# Reshaping a minibinder against an antibiotic biosynthesis monooxygenase

A loop methionine, offering both a flexible nonpolar side chain and a backbone open to hydrogen bonding, lay at the centre of this site on an antibiotic biosynthesis monooxygenase from Actinomycetes. Every structure and binding outcome described here was computed, and none was measured.

Target sequence: MYEEVTMTGDAAAPGSAHALINRLTTKPGQRGRVVEILIESGRRFDDNPACLLYLVTEAADDPDVIWVTDLWTSRQEHQTALADPALRPYIEQAMPLLVGMPEQIPVRPVGGKTPLAGM

Starting binder sequence: MKTEKEEIRENFERIKRQVRKAMEEGDPNQLEIIMYFIRYFKKDIESDSETDEEFKEEIVEKLDELLDIIRRYLRRRRRRRRR

Co-folded model of the target and the binder:
């Protein structure tokens, strides 16, 4: 599966959409609270047309794991949105509830039923 | 199953990678967020009672060095933008 995301996509789309898949591991019992923080902080993206997807999911088989999937029109727009100082208090609230720094899984969007394909 | 020592080591390596990436991309906001994580991580290490003290002291010292590197980078960036 991963290898079927081909070299063609990398070569064809410099400056294309920016996708992030983050795994957050929470301290025992804290997943629900971190989910609340992620959803509330993510409301800052509700009216941002550069944010095409912000999906918070709980791992079905690990009670301490959250997966967050984002899709942005560009890396720069993502960086700009994250620089909003209103996000800082949410980050500060979440940090003590995590086991470590969130892990970003390297991915490149290539297509499918998505906002990217002229949705 | 991971030990506390292994978790500390893995988190430290992840922080280093993310610092390098944020500096390469010129993302000062991400660097400020990482500094906040480092400060929390130091407190978490200090409260850990299962990992040997020599290892914990080594990691805290390296985290302090990393904080200094980030601070110097951010100060140089601010000076270049001032009139």
């Amino acid at each position: 599966m991963y290898e079927e995301v081909t070299m063609t996509g990398d070569a064809a789309a410099p400056g294309s959409a920016h996708a992030l898949i983050n795994r957050l591991t929470t301290k025992p019992g804290q997943r629900g609270r971190v989910v609340e923080i992620l959803i509330e902080s993510g409301r800052r993206f509700d009216d941002n047309p550069a944010c095409l997807l912000y999906l918070v999911t709980e791992a079905a088989d690990d009670p301490d794991v959250i997966w967050v999937t984002d899709l942005w029109t560009s890396r720069q727009e993502h960086q700009t949105a994250l620089a909003d100082p209103a996000l800082r208090p949410y980050i500060e609230q979440a940090m003590p509830l995590l086991v470590g720094m969130p892990e970003q899984i390297p991915v490149r969007p290539v297509g499918g039923k998505t906002p990217l394909a002229g949705m | 199953m991971k030990t506390e020592k292994e978790e500390i080591r893995e988190n430290f390596e992840r922080i280093k990678r993310q610092v390098r990436k944020a500096m390469e991309e010129g993302d000062p906001n991400q660097l400020e967020i990482i500094m906040y994580f480092i400060r929390y991580f130091k407190k978490d290490i200090e409260s850990d009672s299962e990992t040997d003290e020599e290892f914990k002291e080594e990691i805290v010292e390296k985290l302090d060095e990393l904080l200094d590197i980030i601070r110097r980078y951010l100060r140089r960036r601010r000076r270049r933008r001032r009139r």

The 83-residue binder met that methionine, target M101, with two helices. Helix 1 followed the target's loop into the strand at E103 and reached toward R75. Helix 2 covered target I91, M95 and their neighbours. A script chose the substitutions, and each mutant was built from and compared with the working design, the best one up to that point.

## Y36M

Y36M was flagged as a probable gain in predicted binding over the starting design. In helix 2, the tyrosine had rested against target E92 and M95, whereas methionine lay against R88, I91 and E92. Binder N29 and I33 also reached target L82. A slimmer, flexible side chain may have let the helix settle closer. Y36M was carried forward.

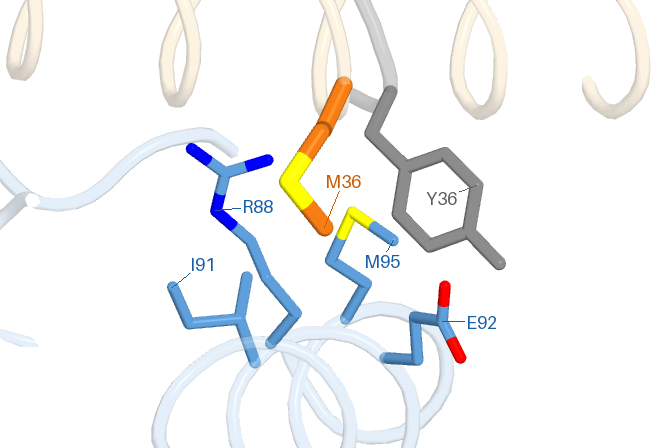
Y36M with target R88, I91, E92 and M95, showing the old side chain in gray, the new one in orange and target residues in blue. Here and below, any dashes link polar atoms that lie close in one sampled model; the text follows the consensus of the predictions, so the two can differ.

## E25Q

When E25Q was introduced, the computed verdict was essentially no change. The neutral amide gave up helix 1's salt bridge to target R75 and only grazed R75 and Q79. Binder Q18 lost its hydrogen bond to the backbone of target P102, while binder K21 gained one to that of Q104, perhaps in compensation. E25 stayed.

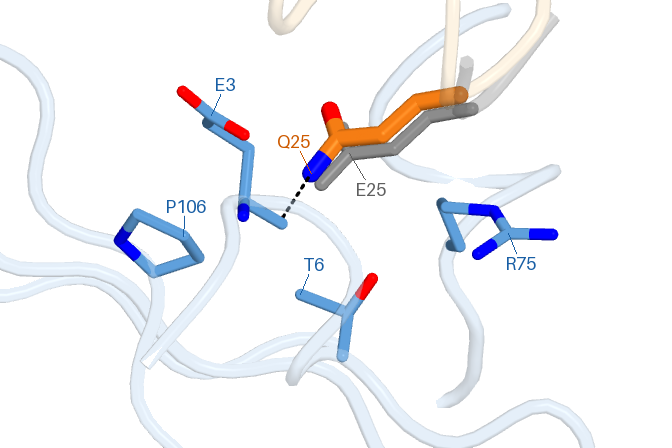
E25Q with target E3, T6, R75 and P106.

## Q18W

For Q18W, the predicted binding outlook was negative. This helix 1 glutamine had touched target M101 and Q104 and hydrogen-bonded to the backbone of P102. Tryptophan touched the same residues without the bond, suggesting that bulk could not replace a well-placed amide. The mutant was dropped.

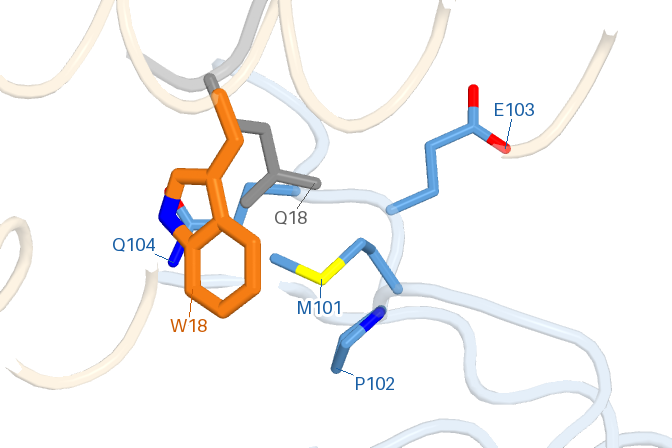
Q18W with target M101, P102, E103 and Q104.

## Q18M+Y40V

According to the model, Q18M+Y40V likely diminished binding. M18 kept contact with target M101 but lost Q104 and the bond to P102. In helix 2, V40 still met target M95 and P96, although binder N29 and I33 left target L82. The missing amide was a plausible cause, but neither substitution was tested alone, and neither was kept.

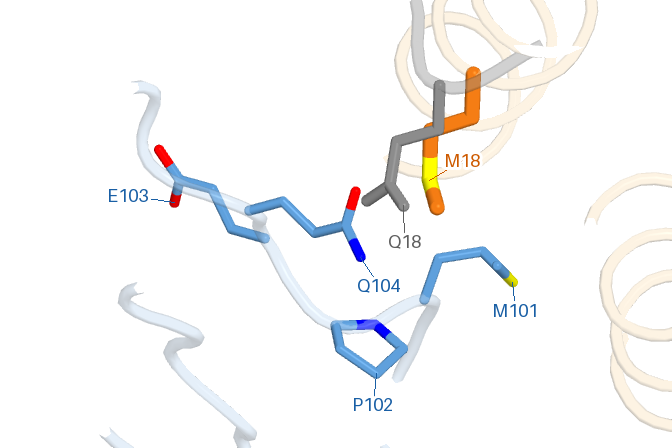
Q18M with target M101, P102, E103 and Q104.

## I33N

I33N registered as probably indistinguishable from the working design in predicted binding. The helix 2 isoleucine had touched target L82 and I91, and the polar asparagine touched I91 and M95. Binder N11 and R14 lost hydrogen bonds to the M101 backbone, while N11 and N29 found new backbone partners in target V99 and L82. These exchanges may have cancelled out, and I33 remained.

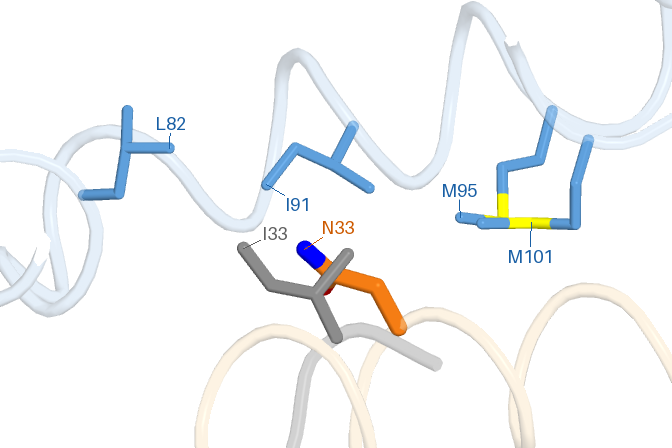
I33N with target L82, I91, M95 and M101.

## E25Y

With E25Y in place, the modelled verdict was no real change. Tyrosine lost the salt bridge to target R75 but lay against H18, R75 and P106, hydrogen-bonding to H18 and, through its own backbone, to R75. The new contacts apparently made up for the charge pair without surpassing it, so the working design stood.

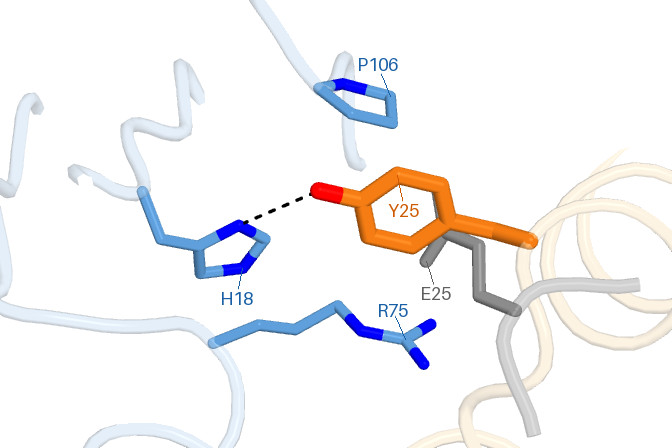
E25Y with target H18, R75 and P106.

## G26R

The computed outlook for G26R was neutral. In the loop between the helices, glycine had made a backbone hydrogen bond to target Q79, whereas arginine found no lasting partner. Nearby, binder N29 traded its bond to Q79 for bonds to target L82 and R88, possibly offsetting the loss. Glycine was retained.

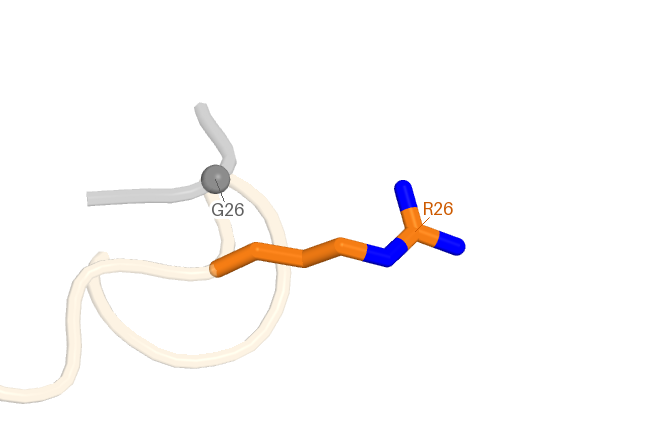
G26R, with no target residue near enough to be drawn.

## K21R

By the model's account, K21R likely enhanced binding. The helix 1 lysine had hydrogen-bonded to target Q104, while arginine leaned against P106. Binder R17 also gained a salt bridge to target E103, although binder R14 came near the like-charged target R23. Arginine's flat guanidinium group may have suited the proline ring, with the new charge pair adding support. K21R joined the working design.

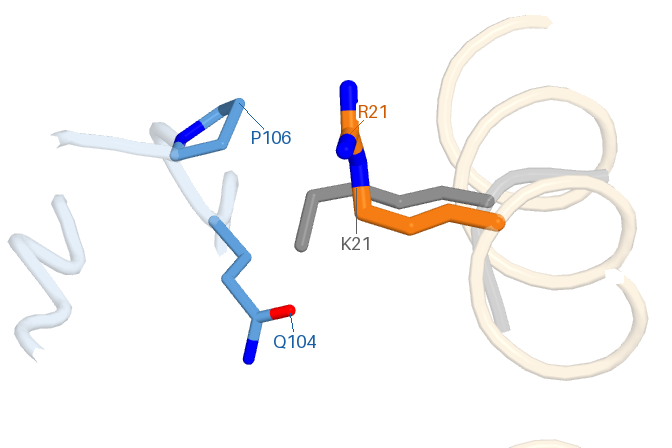
K21R with target Q104 and P106.

## R14Q+F37W

R14Q+F37W was flagged as probably level with the working design in predicted affinity. In helix 2, tryptophan kept phenylalanine's contacts with target M95, L98, M101 and P102 and exchanged I91 for G100. In helix 1, Q14 still touched target E103 but let go of M101, and binder R17 lost its salt bridge. A gain at one position could have masked a loss at the other. The pair was set aside.

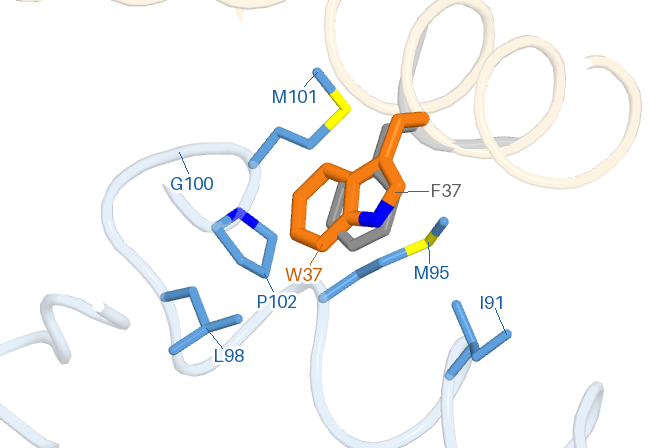
F37W with target I91, M95, L98, G100, M101 and P102.

## Q18L

Once Q18L was introduced, the predicted verdict was impaired binding. In the working design, glutamine now hydrogen-bonded to the backbones of target P102 and Q104. Leucine, similar in size but nonpolar, touched only M101, and the salt bridge from binder E25 to target R75 also vanished. This pointed to a need for the amide, and Q18 stayed.

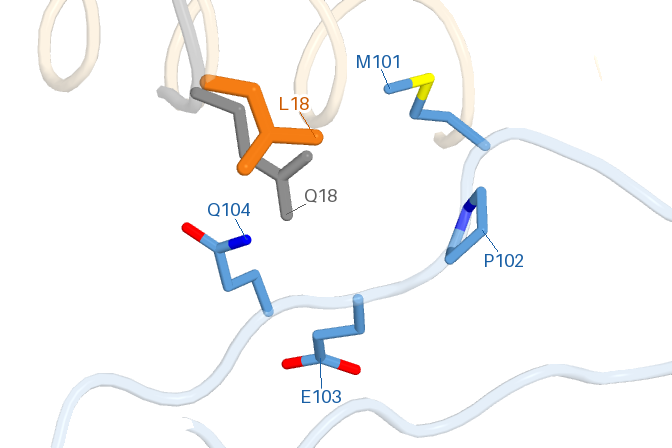
Q18L with target M101, P102, E103 and Q104.

## Q18K

The modelled outlook for Q18K was strongly negative. Lysine preserved the contact with target M101 and the bond to P102 but lost Q104. Along helix 1, binder R17, R21 and E25 lost interactions with target E103, P106 and R75, respectively. Lysine cannot accept a hydrogen bond as glutamine can, and its charge may have unsettled this arginine-rich face. It was rejected.

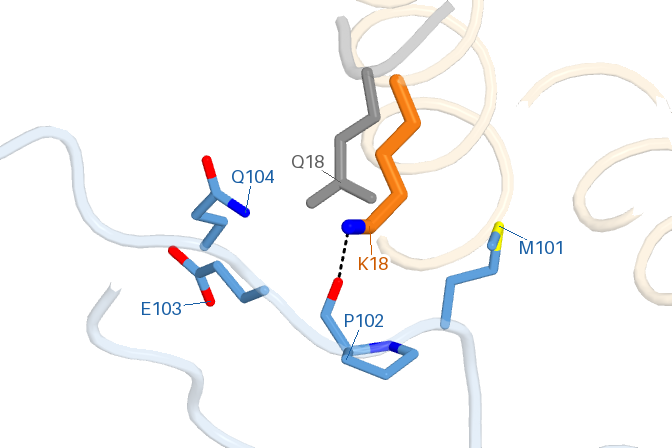
Q18K with target M101, P102, E103 and Q104.

## E25R

E25R came out as probably looser than the working design in the prediction. Arginine reached target H18 and P106 and bonded to R75 through its backbone, but the salt bridge was gone. Since glutamine and tyrosine had shed that bridge without evident cost, the likelier problem was a positive charge beside target R75. E25 was kept.

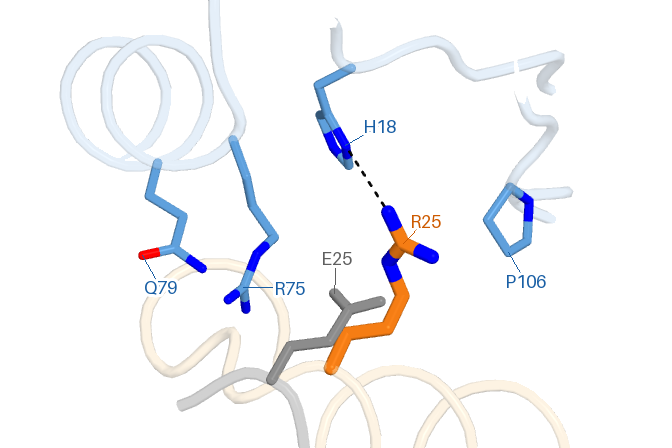
E25R with target H18, R75, Q79 and P106.

## N29P+F37W

When N29P+F37W was introduced, the computed verdict was improved binding. Proline gave up asparagine's hydrogen bond to target Q79 but nestled against Q79, L82 and A83, and binder G26 gained a backbone bond to Q79. W37 again exchanged target I91 for G100 while covering M95, L98, M101 and P102.

Proline often suits the start of a helix and may have steadied helix 2, while the larger aromatic ring may have fitted the target loop better. Neither was tested alone, so the credit belonged to the pair, and both were carried forward.

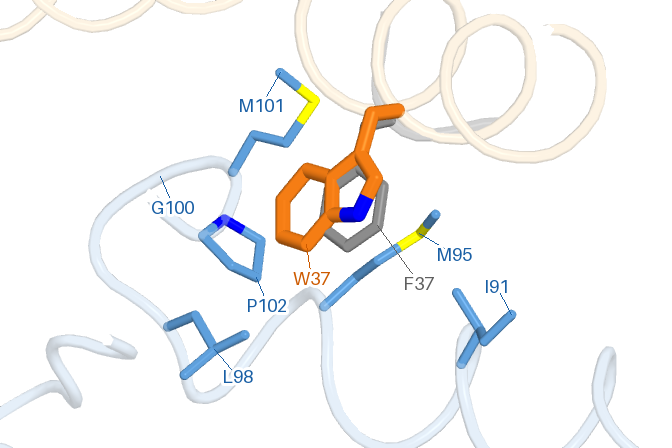
F37W with target I91, M95, L98, G100, M101 and P102.

## Y40D

For Y40D, the predicted outlook was neutral. Tyrosine had rested on target M95 and P96, and the short, charged aspartate reached only M95. Tolerance of so different a side chain suggested that this helix 2 position sat at the solvent-exposed rim. Y40 remained.

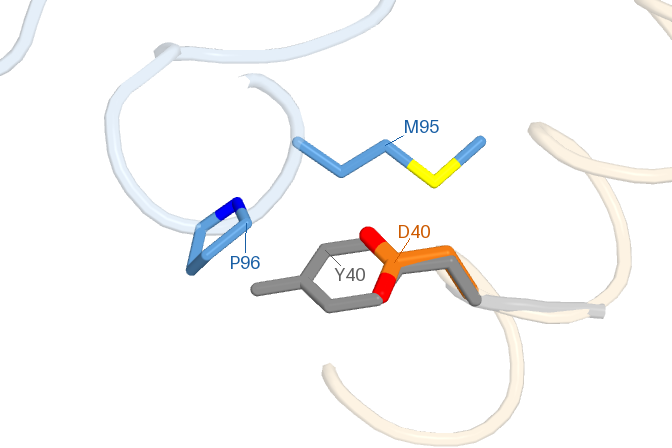
Y40D with target M95 and P96.

## R14T

Going by the model, R14T likely had little effect on binding. Threonine replaced arginine's salt bridge to target E103 with a hydrogen bond and lost contact with M101. It also removed a positive charge from beside target R23, which may have balanced those losses. The substitution was not adopted.

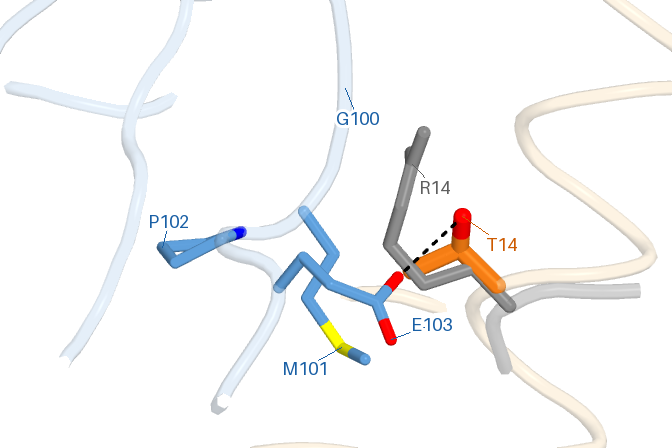
R14T with target G100, M101, P102 and E103.

## Q18E+M36I

Q18E+M36I was flagged as a probable loss of predicted affinity. E18 kept target M101 but lost Q104, and glutamate lacks the amide that donates hydrogen bonds to backbone carbonyls. The branched I36 retained target R88 and M95 but lost I91 and E92. Either change could have been responsible, and both were discarded.

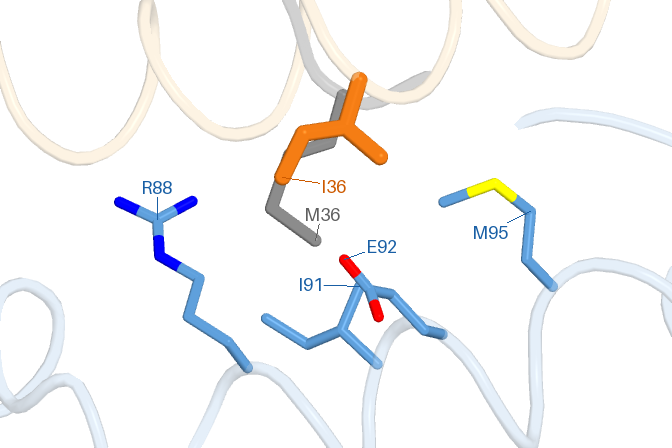
M36I with target R88, I91, E92 and M95.

## R17V+P29L

With R17V+P29L in place, the modelled verdict was weaker binding. Valine lost helix 1's salt bridge from position 17 to target E103 and found no replacement, and binder R14 lost its bridge too. Leucine kept target A83 but not proline's contacts with Q79 and L82. Both helices thus gave up interactions, leaving the cause unresolved. The pair was dropped.

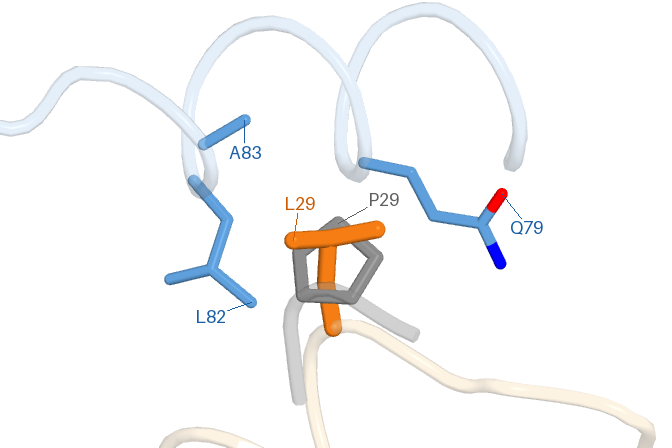
P29L with target Q79, L82 and A83.

## I33M+W37V

The computed outlook for I33M+W37V was strongly negative. V37 reached target M95 and M101 but left L98, G100 and P102, while M33 held I91 and lost L82. Helix 1 also lost its salt bridges to target E103 and its bond to Q104. Position 33 had tolerated asparagine, which made the missing aromatic ring the likelier cause, though it was not isolated. Neither change was kept.

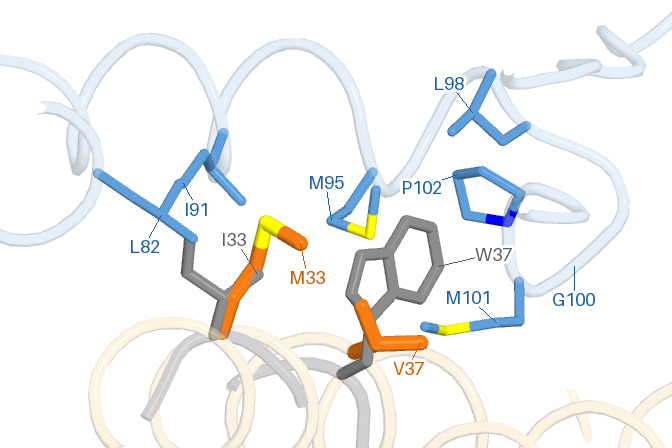
I33M+W37V with target L82, I91, M95, L98, G100, M101 and P102.

## E32L+I34V

From what the model indicated, E32L+I34V likely left binding about the same. In helix 2, E32 had only brushed target R88, and leucine made no persistent contact. V34 touched target M101 as isoleucine had. Little seemed to be lost or gained, and the working design stood.

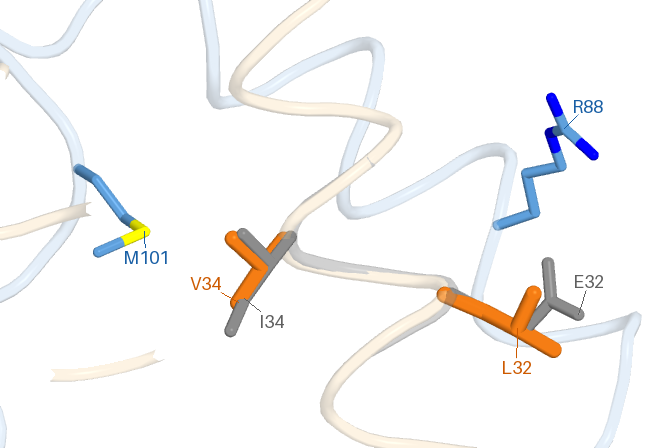
E32L+I34V with target R88 and M101.

## The resulting design

The best design overall carried K21R+N29P+Y36M+F37W. It was predicted to bind far better than the starting design, and its interface was modelled with confidence.

Final sequence: MKTEKEEIRENFERIKRQVRRAMEEGDPPQLEIIMMWIRYFKKDIESDSETDEEFKEEIVEKLDELLDIIRRYLRRRRRRRRR

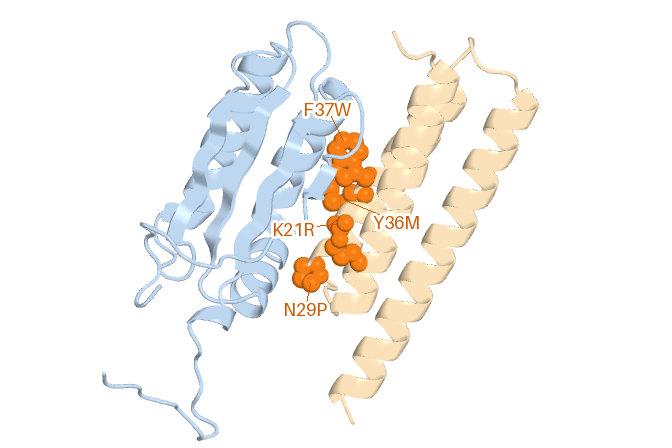
The whole final complex, with the target in pale blue, the binder in pale orange and side chains that differ from the start as orange spheres.

## What this target wanted from a binder

The predictions favored nonpolar cover around target M101 and the neighbouring helical surface. Binder I15 and I34 met M101, a large aromatic residue at 37 spanned M95 and the loop, and a flexible methionine at 36 lay across R88, I91, E92 and M95. Proline at 29, against target Q79, L82 and A83, was favored together with tryptophan at 37.

On helix 1, they favored glutamine at 18, whose neutral amide bonded to the target backbone. Every mutant that replaced it was predicted to bind less well. Arginine was preferred to lysine at 21, beside target P106, and arginine at 17 supplied a partner for target E103. Binder positions 14, 26, 32, 33, 34 and 40 each tolerated a replacement, as did 25 when the newcomer was uncharged.

The changes to avoid were a bulky, nonpolar or charged residue at 18 and a positive charge at 25 beside target R75. On the less direct evidence of paired substitutions, the predictions also argued against shrinking 37, branching 36, or giving up R17 and P29.